The target is a DUF1643 domain-containing protein.

Target sequence: MADDVISDAVLSDDGRYRYLLTRQWAPPTAPQLTFVMLNPSTADASADDPTIRRCMAFARREGYGGIVVVNLFAYRATDPRRLLDVDDPIGPNNREILQSAIGLARHRVVAAWGVDGGTFGREQAIFVEHIATRHPLQELGRTKDGHPRHPLYVRGDAPLVDRTVGYA

Starting binder sequence: MKEKFLKMKDAKEVLKVLLKISGLSSKEQKKVLDIFLKKFSNGKSKISSEEFESFLKKDGFDEPFIEFFSFFFN

Folding the sequences together gives this model.
């Protein structure tokens, strides 16, 4: 079947921040799977990159009609180490946006911020864990130290499982 | 007393996010955003939580959506 995917995003005016990315292949009222990752890449063109394609594949597998992608840090960088050198890697609106996207999520929210999100991003990760009150966070995989794996670093058949133990 | 303020550019970005997760069509989203921009184009630099909530109610957003947004500003 032809893949009529509606692609959209919310960026800051200067393009330094991407607060939200969406992909929809069913009507807007259909369930969406929300992913919380580390930060957007500058290689994120309107065409899907490998990460977004992987998120879409997981969402289709689970019967969702689209994805919502938000990030612990809204600053666009291909190399996440650059977040350490940026004055405001979170972004002026990102906490409000995370509260909206996660608090209004009608369905599951997947933690997928990787090791970096659980280390230098830990304060933001804990914030996300605290605001995820409507639905327990899910994850596709977990590192030895308890970090939810990024979608590119799990098998395509990885199950969505509850993230019942967050950071302690 | 616990009124929160957003700069107009920040309120615009928040509204765009709310629209994208609202279940509205792209056409409806654009219409709501255009109405917002027209209403607040008169040089206001900030918007209060009460003004933003009032706008959402008048534009027919669902009650749970409005209720959540109200909590967001509290």
């Amino acid at each position: 079947m032809a893949d009529d995917v509606i692609s959209d995003a919310v960026l800051s005016d200067d393009g330094r921040y991407r607060y939200l990315l969406t992909r929809q292949w069913a009507p807007p009222t259909a369930p969406q799977l929300t992913f919380v990752m580390l930060n957007p890449s500058t290689a994120d063109a309107s065409a899907d990159d490998p990460t977004i394609r992987r998120c879409m594949a997981f969402a289709r597998r689970e019967g969702y009609g689209g994805i919502v992608v938000v990030n612990l840090f809204a600053y666009r960088a291909t190399d996440p180490r650059r977040l350490l050198d940026v004055d405001d890697p979170i972004g002026p609106n990102n906490r409000e946006i995370l509260q909206s996207a996660i608090g209004l999520a009608r369905h599951r929210v997947v933690a997928a911020w990787g090791v970096d999100g659980g280390t230098f991003g830990r304060e933001q990760a804990i914030f996300v864990e605290h605001i995820a009150t409507r639905h327990p966070l899910q994850e596709l995989g977990r590192t030895k130290d308890g970090h939810p794996r990024h979608p590119l670093y799990v098998r395509g058949d990885a199950p969505l499982v509850d993230r019942t133990v967050g950071y302690a | 007393m616990k009124e929160k303020f957003l700069k107009m550019k920040d309120a615009k970005e928040v509204l765009k996010v709310l629209l994208k997760i609202s279940g509205l069509s792209s056409k409806e989203q654009k219409k709501v955003l255009d109405i917002f921009l027209k209403k607040f184009s008169n040089g206001k630099s900030k918007i209060s939580s009460e003004e933003f909530e009032s706008f959402l109610k008048k534009d027919g957003f669902d009650e749970p959506f409005i209720e959540f947004f109200s909590f967001f500003f509290n």

None of these binders has been made or tested, so all structures and binding effects are computed predictions.

The first mutant changes E to I at position 13 and S to T at position 45 of the starting binder, our initial template. E13, in helix 1, packs against target Y19, hydrogen-bonds to N93 and lies near the negatively charged D13; loop residue S45 has no steady contact. The mutant is predicted to bind better and becomes the template. I13 keeps only the Y19 contact, T45 stays clear, and binder F72 loses target Q99. Removing the repulsion from target D13 probably helps, although the mutations are not tested separately.

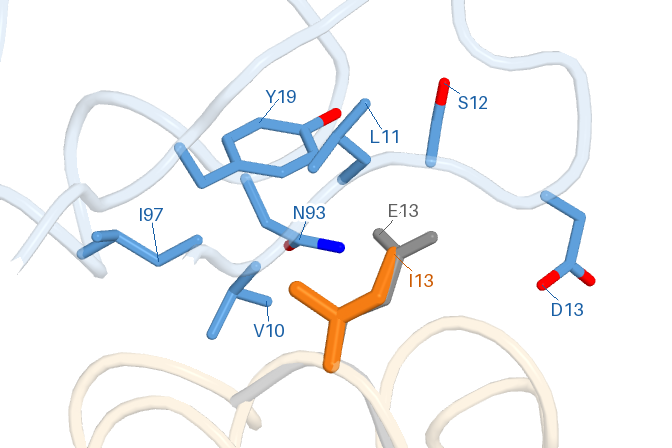
E to I at position 13 near target D13, Y19 and N93, with the old side chain gray, the new one orange and target residues blue. Each close-up shows one of several predicted models, with close polar atoms joined by dashes; the text goes by what most predictions agree on, which may be fewer bonds.

The next mutant has D to L at position 10 and G to N at position 23. D10 hydrogen-bonds to target N93, while G23 grazes the target loop at P28 and T29. The prediction is a loss in affinity, so the template stands. L10 packs against target N93 and E96, and N23 against T29. Other contacts appear, but binder K16 leaves target V10. Losing the hydrogen bond or glycine's flexibility could outweigh the added packing.

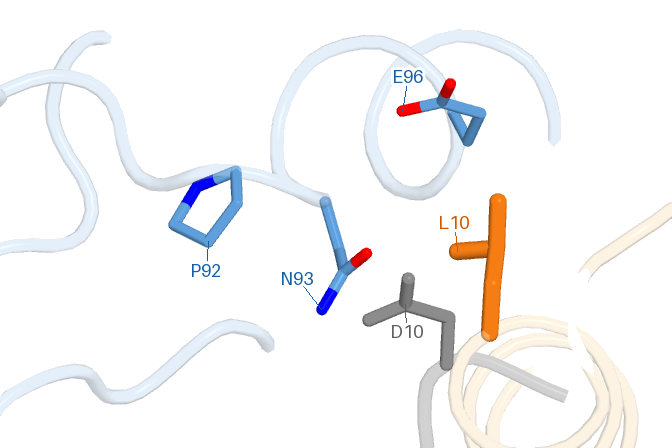
D to L at position 10, with target P92, N93 and E96.

Now consider V to M at position 17, where the helix 1 valine rests on target V10 and I97. The target is predicted to be engaged far worse than by the template. No reliable bound arrangement emerges. Methionine is also hydrophobic, so its extra length is the likelier difficulty.

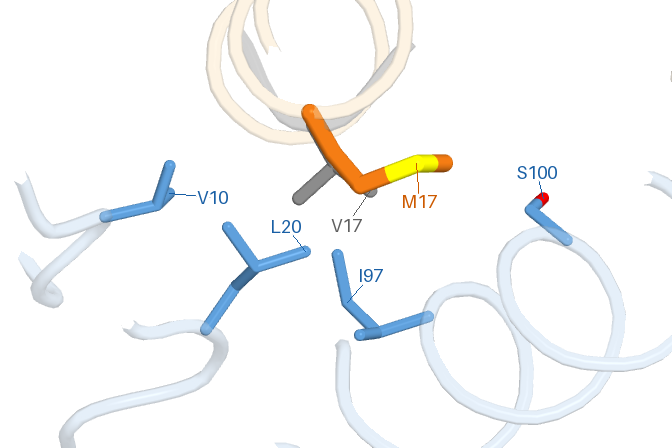
V to M at position 17, with target V10, L20, I97 and S100.

Another mutant combines K to Y at position 16 with V to E at position 17. Both original residues touch target V10, and V17 also touches I97. These mutations shift predicted binding sharply for the worse. The binder again finds no convincing placement. Burying glutamate against hydrophobic side chains would be costly, though the tyrosine may contribute.

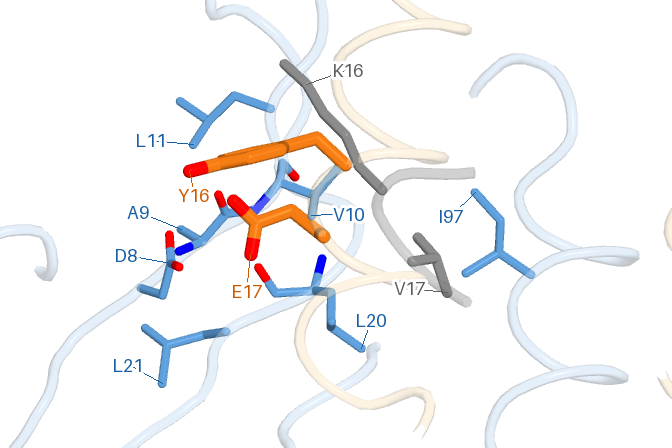
K to Y at position 16 and V to E at position 17, overlaid on the template's pose, near target V10, L20 and I97.

Next come I to L at position 21 and F to L at position 71. I21 lies against target S100 and L104, and F71, in helix 4, against Q99. Predicted affinity climbs, and both mutations enter the template. L21 adds target A101 to its contacts and L71 adds E96, while binder D10 loses its hydrogen bond to N93. One or both leucines may fit the target helix more closely.

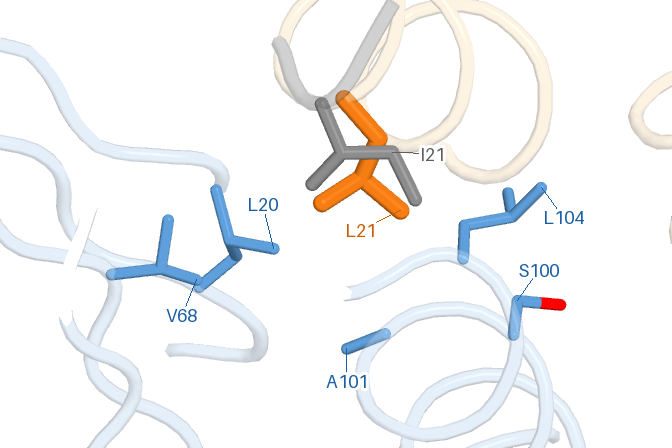
I to L at position 21, with target S100, A101 and L104.

The following mutant carries L to V at position 6 and L to A at position 24. L6, in a strand, only brushes target N93, as loop residue L24 does P28. This binder is predicted to bind worse than the template. Neither smaller residue holds a steady contact. The D10 hydrogen bond returns among other gains, but L21 loses target L104, L71 loses E96 and F72 loses N93. The original leucines may help position the binder's contacting residues.

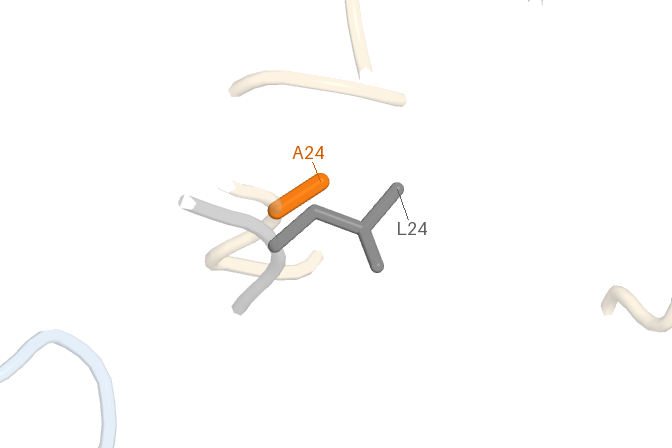
L to A at position 24, with no target residue near enough to draw.

We next pair L to K at position 21 with F to Y at position 68. L21 touches target S100, A101 and L104; F68, in helix 4, covers Q99, S100, G103 and L104. The mutant is expected to show a large loss in affinity. It has no dependable docked structure. A charge in the largely nonpolar site around position 21 is a likely cause, but this pair alone cannot clear the tyrosine.

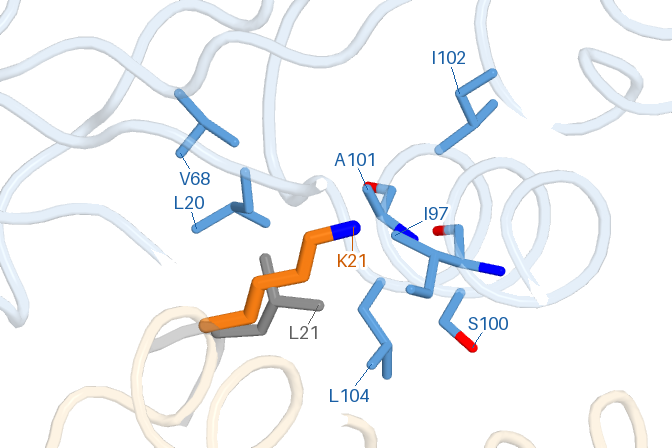
L to K at position 21, overlaid on the template's pose, near target L20, V68, A101 and L104.

A further mutant has L to F at position 21 and S to T at position 25. L21 sits on the target helix as before, and loop residue S25 skims target P28. The target is predicted to be engaged about equally well, and the template is retained. F21 keeps target A101 and L104, gives up S100 and reaches L20 and V68, while T25 still skims P28. The site apparently accommodates a larger hydrophobic group without clear benefit.

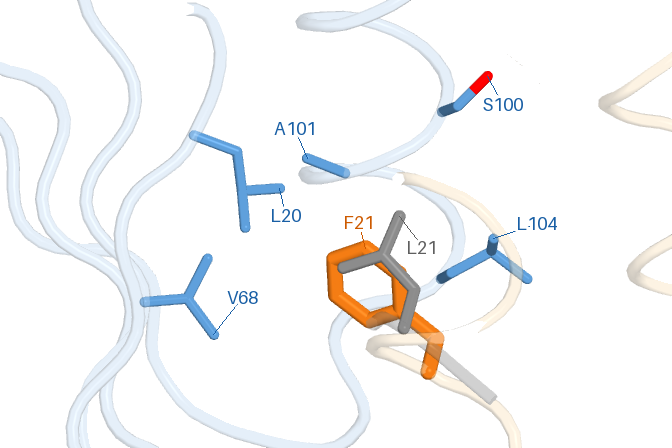
L to F at position 21, with target L20, V68, A101 and L104.

Now take I to T at position 13 with L to G at position 24. I13 packs against target Y19, and L24 lightly touches P28. Together the mutations shift predicted binding unfavorably. T13 still meets Y19, while G24 has no steady contact. Threonine offers the aromatic ring less nonpolar surface, and glycine may loosen the binder's loop; either could be responsible.

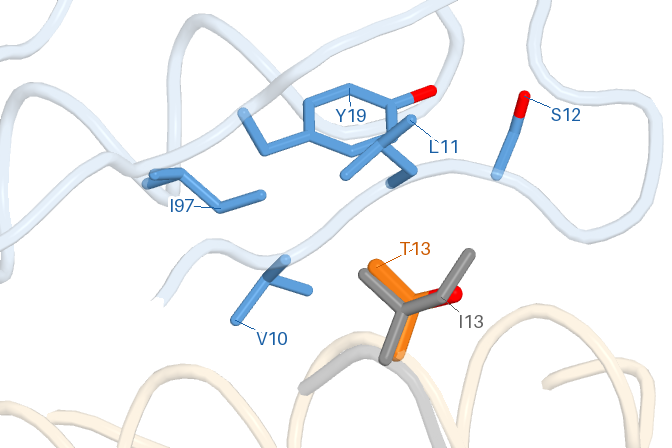
I to T at position 13, with target V10, Y19 and I97.

The next pair is I to A at position 13 and K to L at position 16, whose original residues contact target Y19 and V10, respectively. Predicted affinity slips. Both contacts persist, so the pattern of contacts does not explain the loss. Alanine may cover Y19 less fully, but the leucine's effect cannot be separated out.

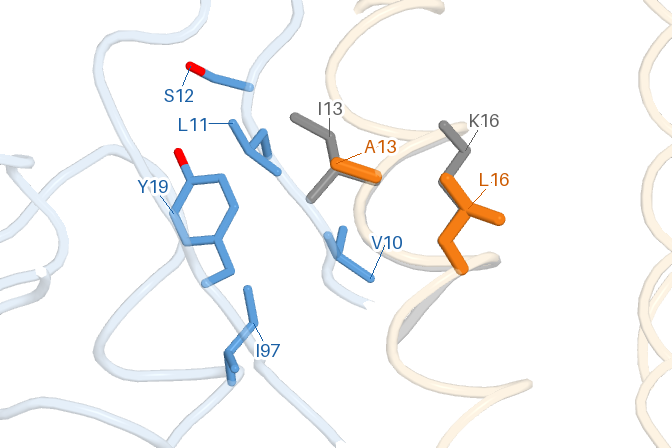
I to A at position 13 and K to L at position 16, with target V10 and Y19.

F to Y at position 68 now appears alone, replacing the ring that lies over target Q99, S100, G103 and L104. The mutant is predicted to bind about the same, and the template keeps F68. Y68 makes the same contacts, so the hydroxyl seems tolerated. This points to the lysine at position 21 as the main cause of that earlier pair's large loss.

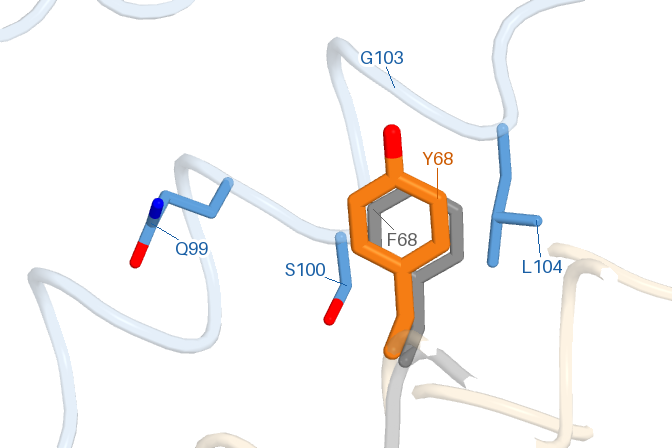
F to Y at position 68, with target Q99, S100, G103 and L104.

Another single mutation is L to E at position 24, where leucine makes only glancing contact with target P28. The computed result is lower affinity than the template's. E24 touches P28 just as lightly, leaving no explanation in the contacts. Since the mutants with alanine and glycine here also lose ground, L24 may support the binder's own structure.

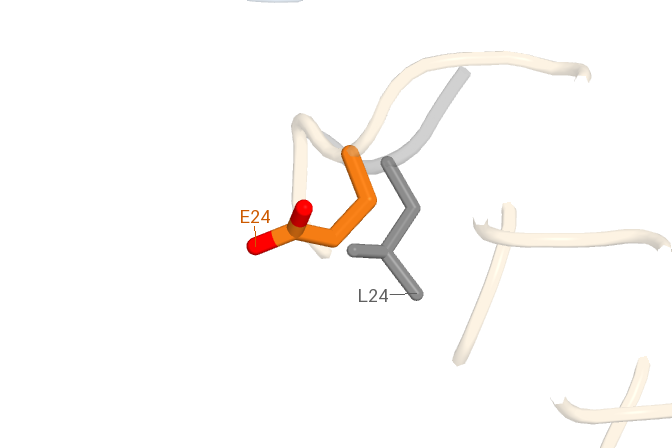
L to E at position 24, with no target residue within drawing range.

Consider next L to F at position 6, where leucine just reaches target N93. The target is predicted to be engaged less well. F6 brushes target E96 instead, and the binder shifts: D10 and I13 gain contact with N93, but L21 leaves L104 and F68 leaves Q99 and S100. The larger ring seems to trade packing along the target helix for less useful contacts, including the D10 hydrogen bond.

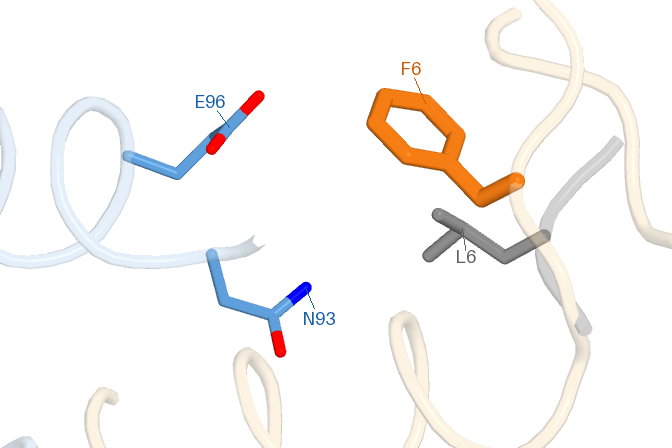
L to F at position 6, with target N93 and E96.

The next mutant has L to F at position 18, a helix 1 residue with no steady target contact. The mutation shifts predicted binding favorably and joins the template. F18 only grazes target S100, while binder L21 loses S100 and L104. These contacts do not account for the gain; the ring may improve packing within the binder.

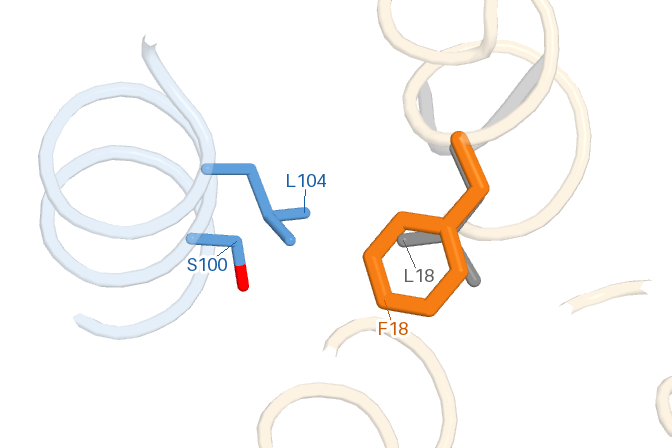
L to F at position 18, with target S100 and L104.

V to M at position 17 is now combined with P to D at position 64. V17 rests on target V10 and I97, and P64, in helix 4, is in slight contact with L104. Predicted affinity falls, so the template is unchanged. This time the complex is defined: M17 keeps target I97 and gains S100 but loses V10. Binder D64 forms salt bridges with target R106 and R134, D62 also pairs with R106, and F18 packs against L104. These additions apparently cannot offset methionine's poor fit, although the aspartate is never tested alone.

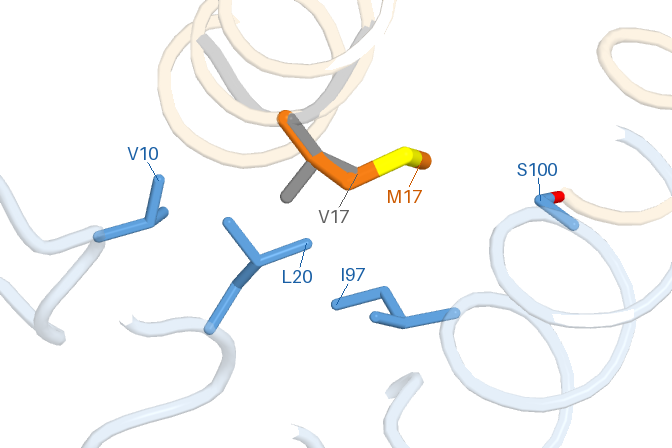
V to M at position 17, with target V10, L20, I97 and S100.

The best design overall carries E to I at position 13, L to F at 18, I to L at 21, S to T at 45 and F to L at 71. It is predicted to bind far better than the starting binder, with a confidently modelled interface.

Final binder sequence: MKEKFLKMKDAKIVLKVFLKLSGLSSKEQKKVLDIFLKKFSNGKTKISSEEFESFLKKDGFDEPFIEFFSLFFN

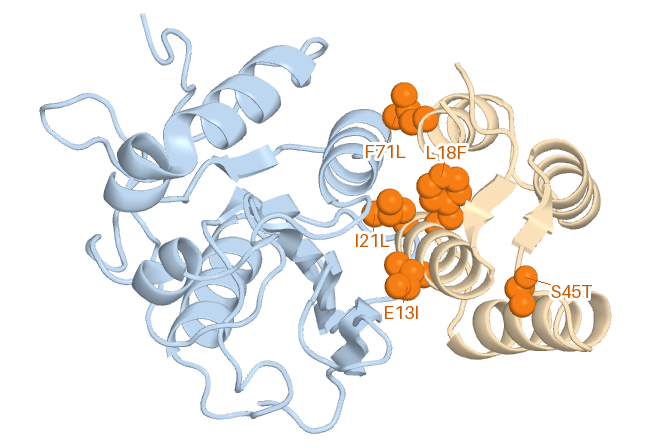
The final complex, with the target pale blue, the binder pale orange and side chains that differ from the start shown as orange spheres.

For this target, the predictions favor a mainly hydrophobic face built from two binder helices. In helix 1, they favor isoleucine at position 13 against target Y19, compact valine at 17 against V10 and I97, and leucine or phenylalanine at 21 against L20 and A101. Binder K16 lies on target V10, and K20 forms a salt bridge with D8. Helix 4 covers the target helix, with F65 on L104, phenylalanine or tyrosine at 68 over Q99, S100, G103 and L104, L71 on E96 and Q99, and F72 on N93, E96 and I97. Leucines at 6 and 24 and phenylalanine at 18 are also favored, despite scant target contact.

The predictions argue against a longer side chain at position 17 and, less directly, against charges at 17 or 21 and an acid beside target D13. Added hydrogen bonds or salt bridges at the rim appear to be a poor exchange for disturbed central packing.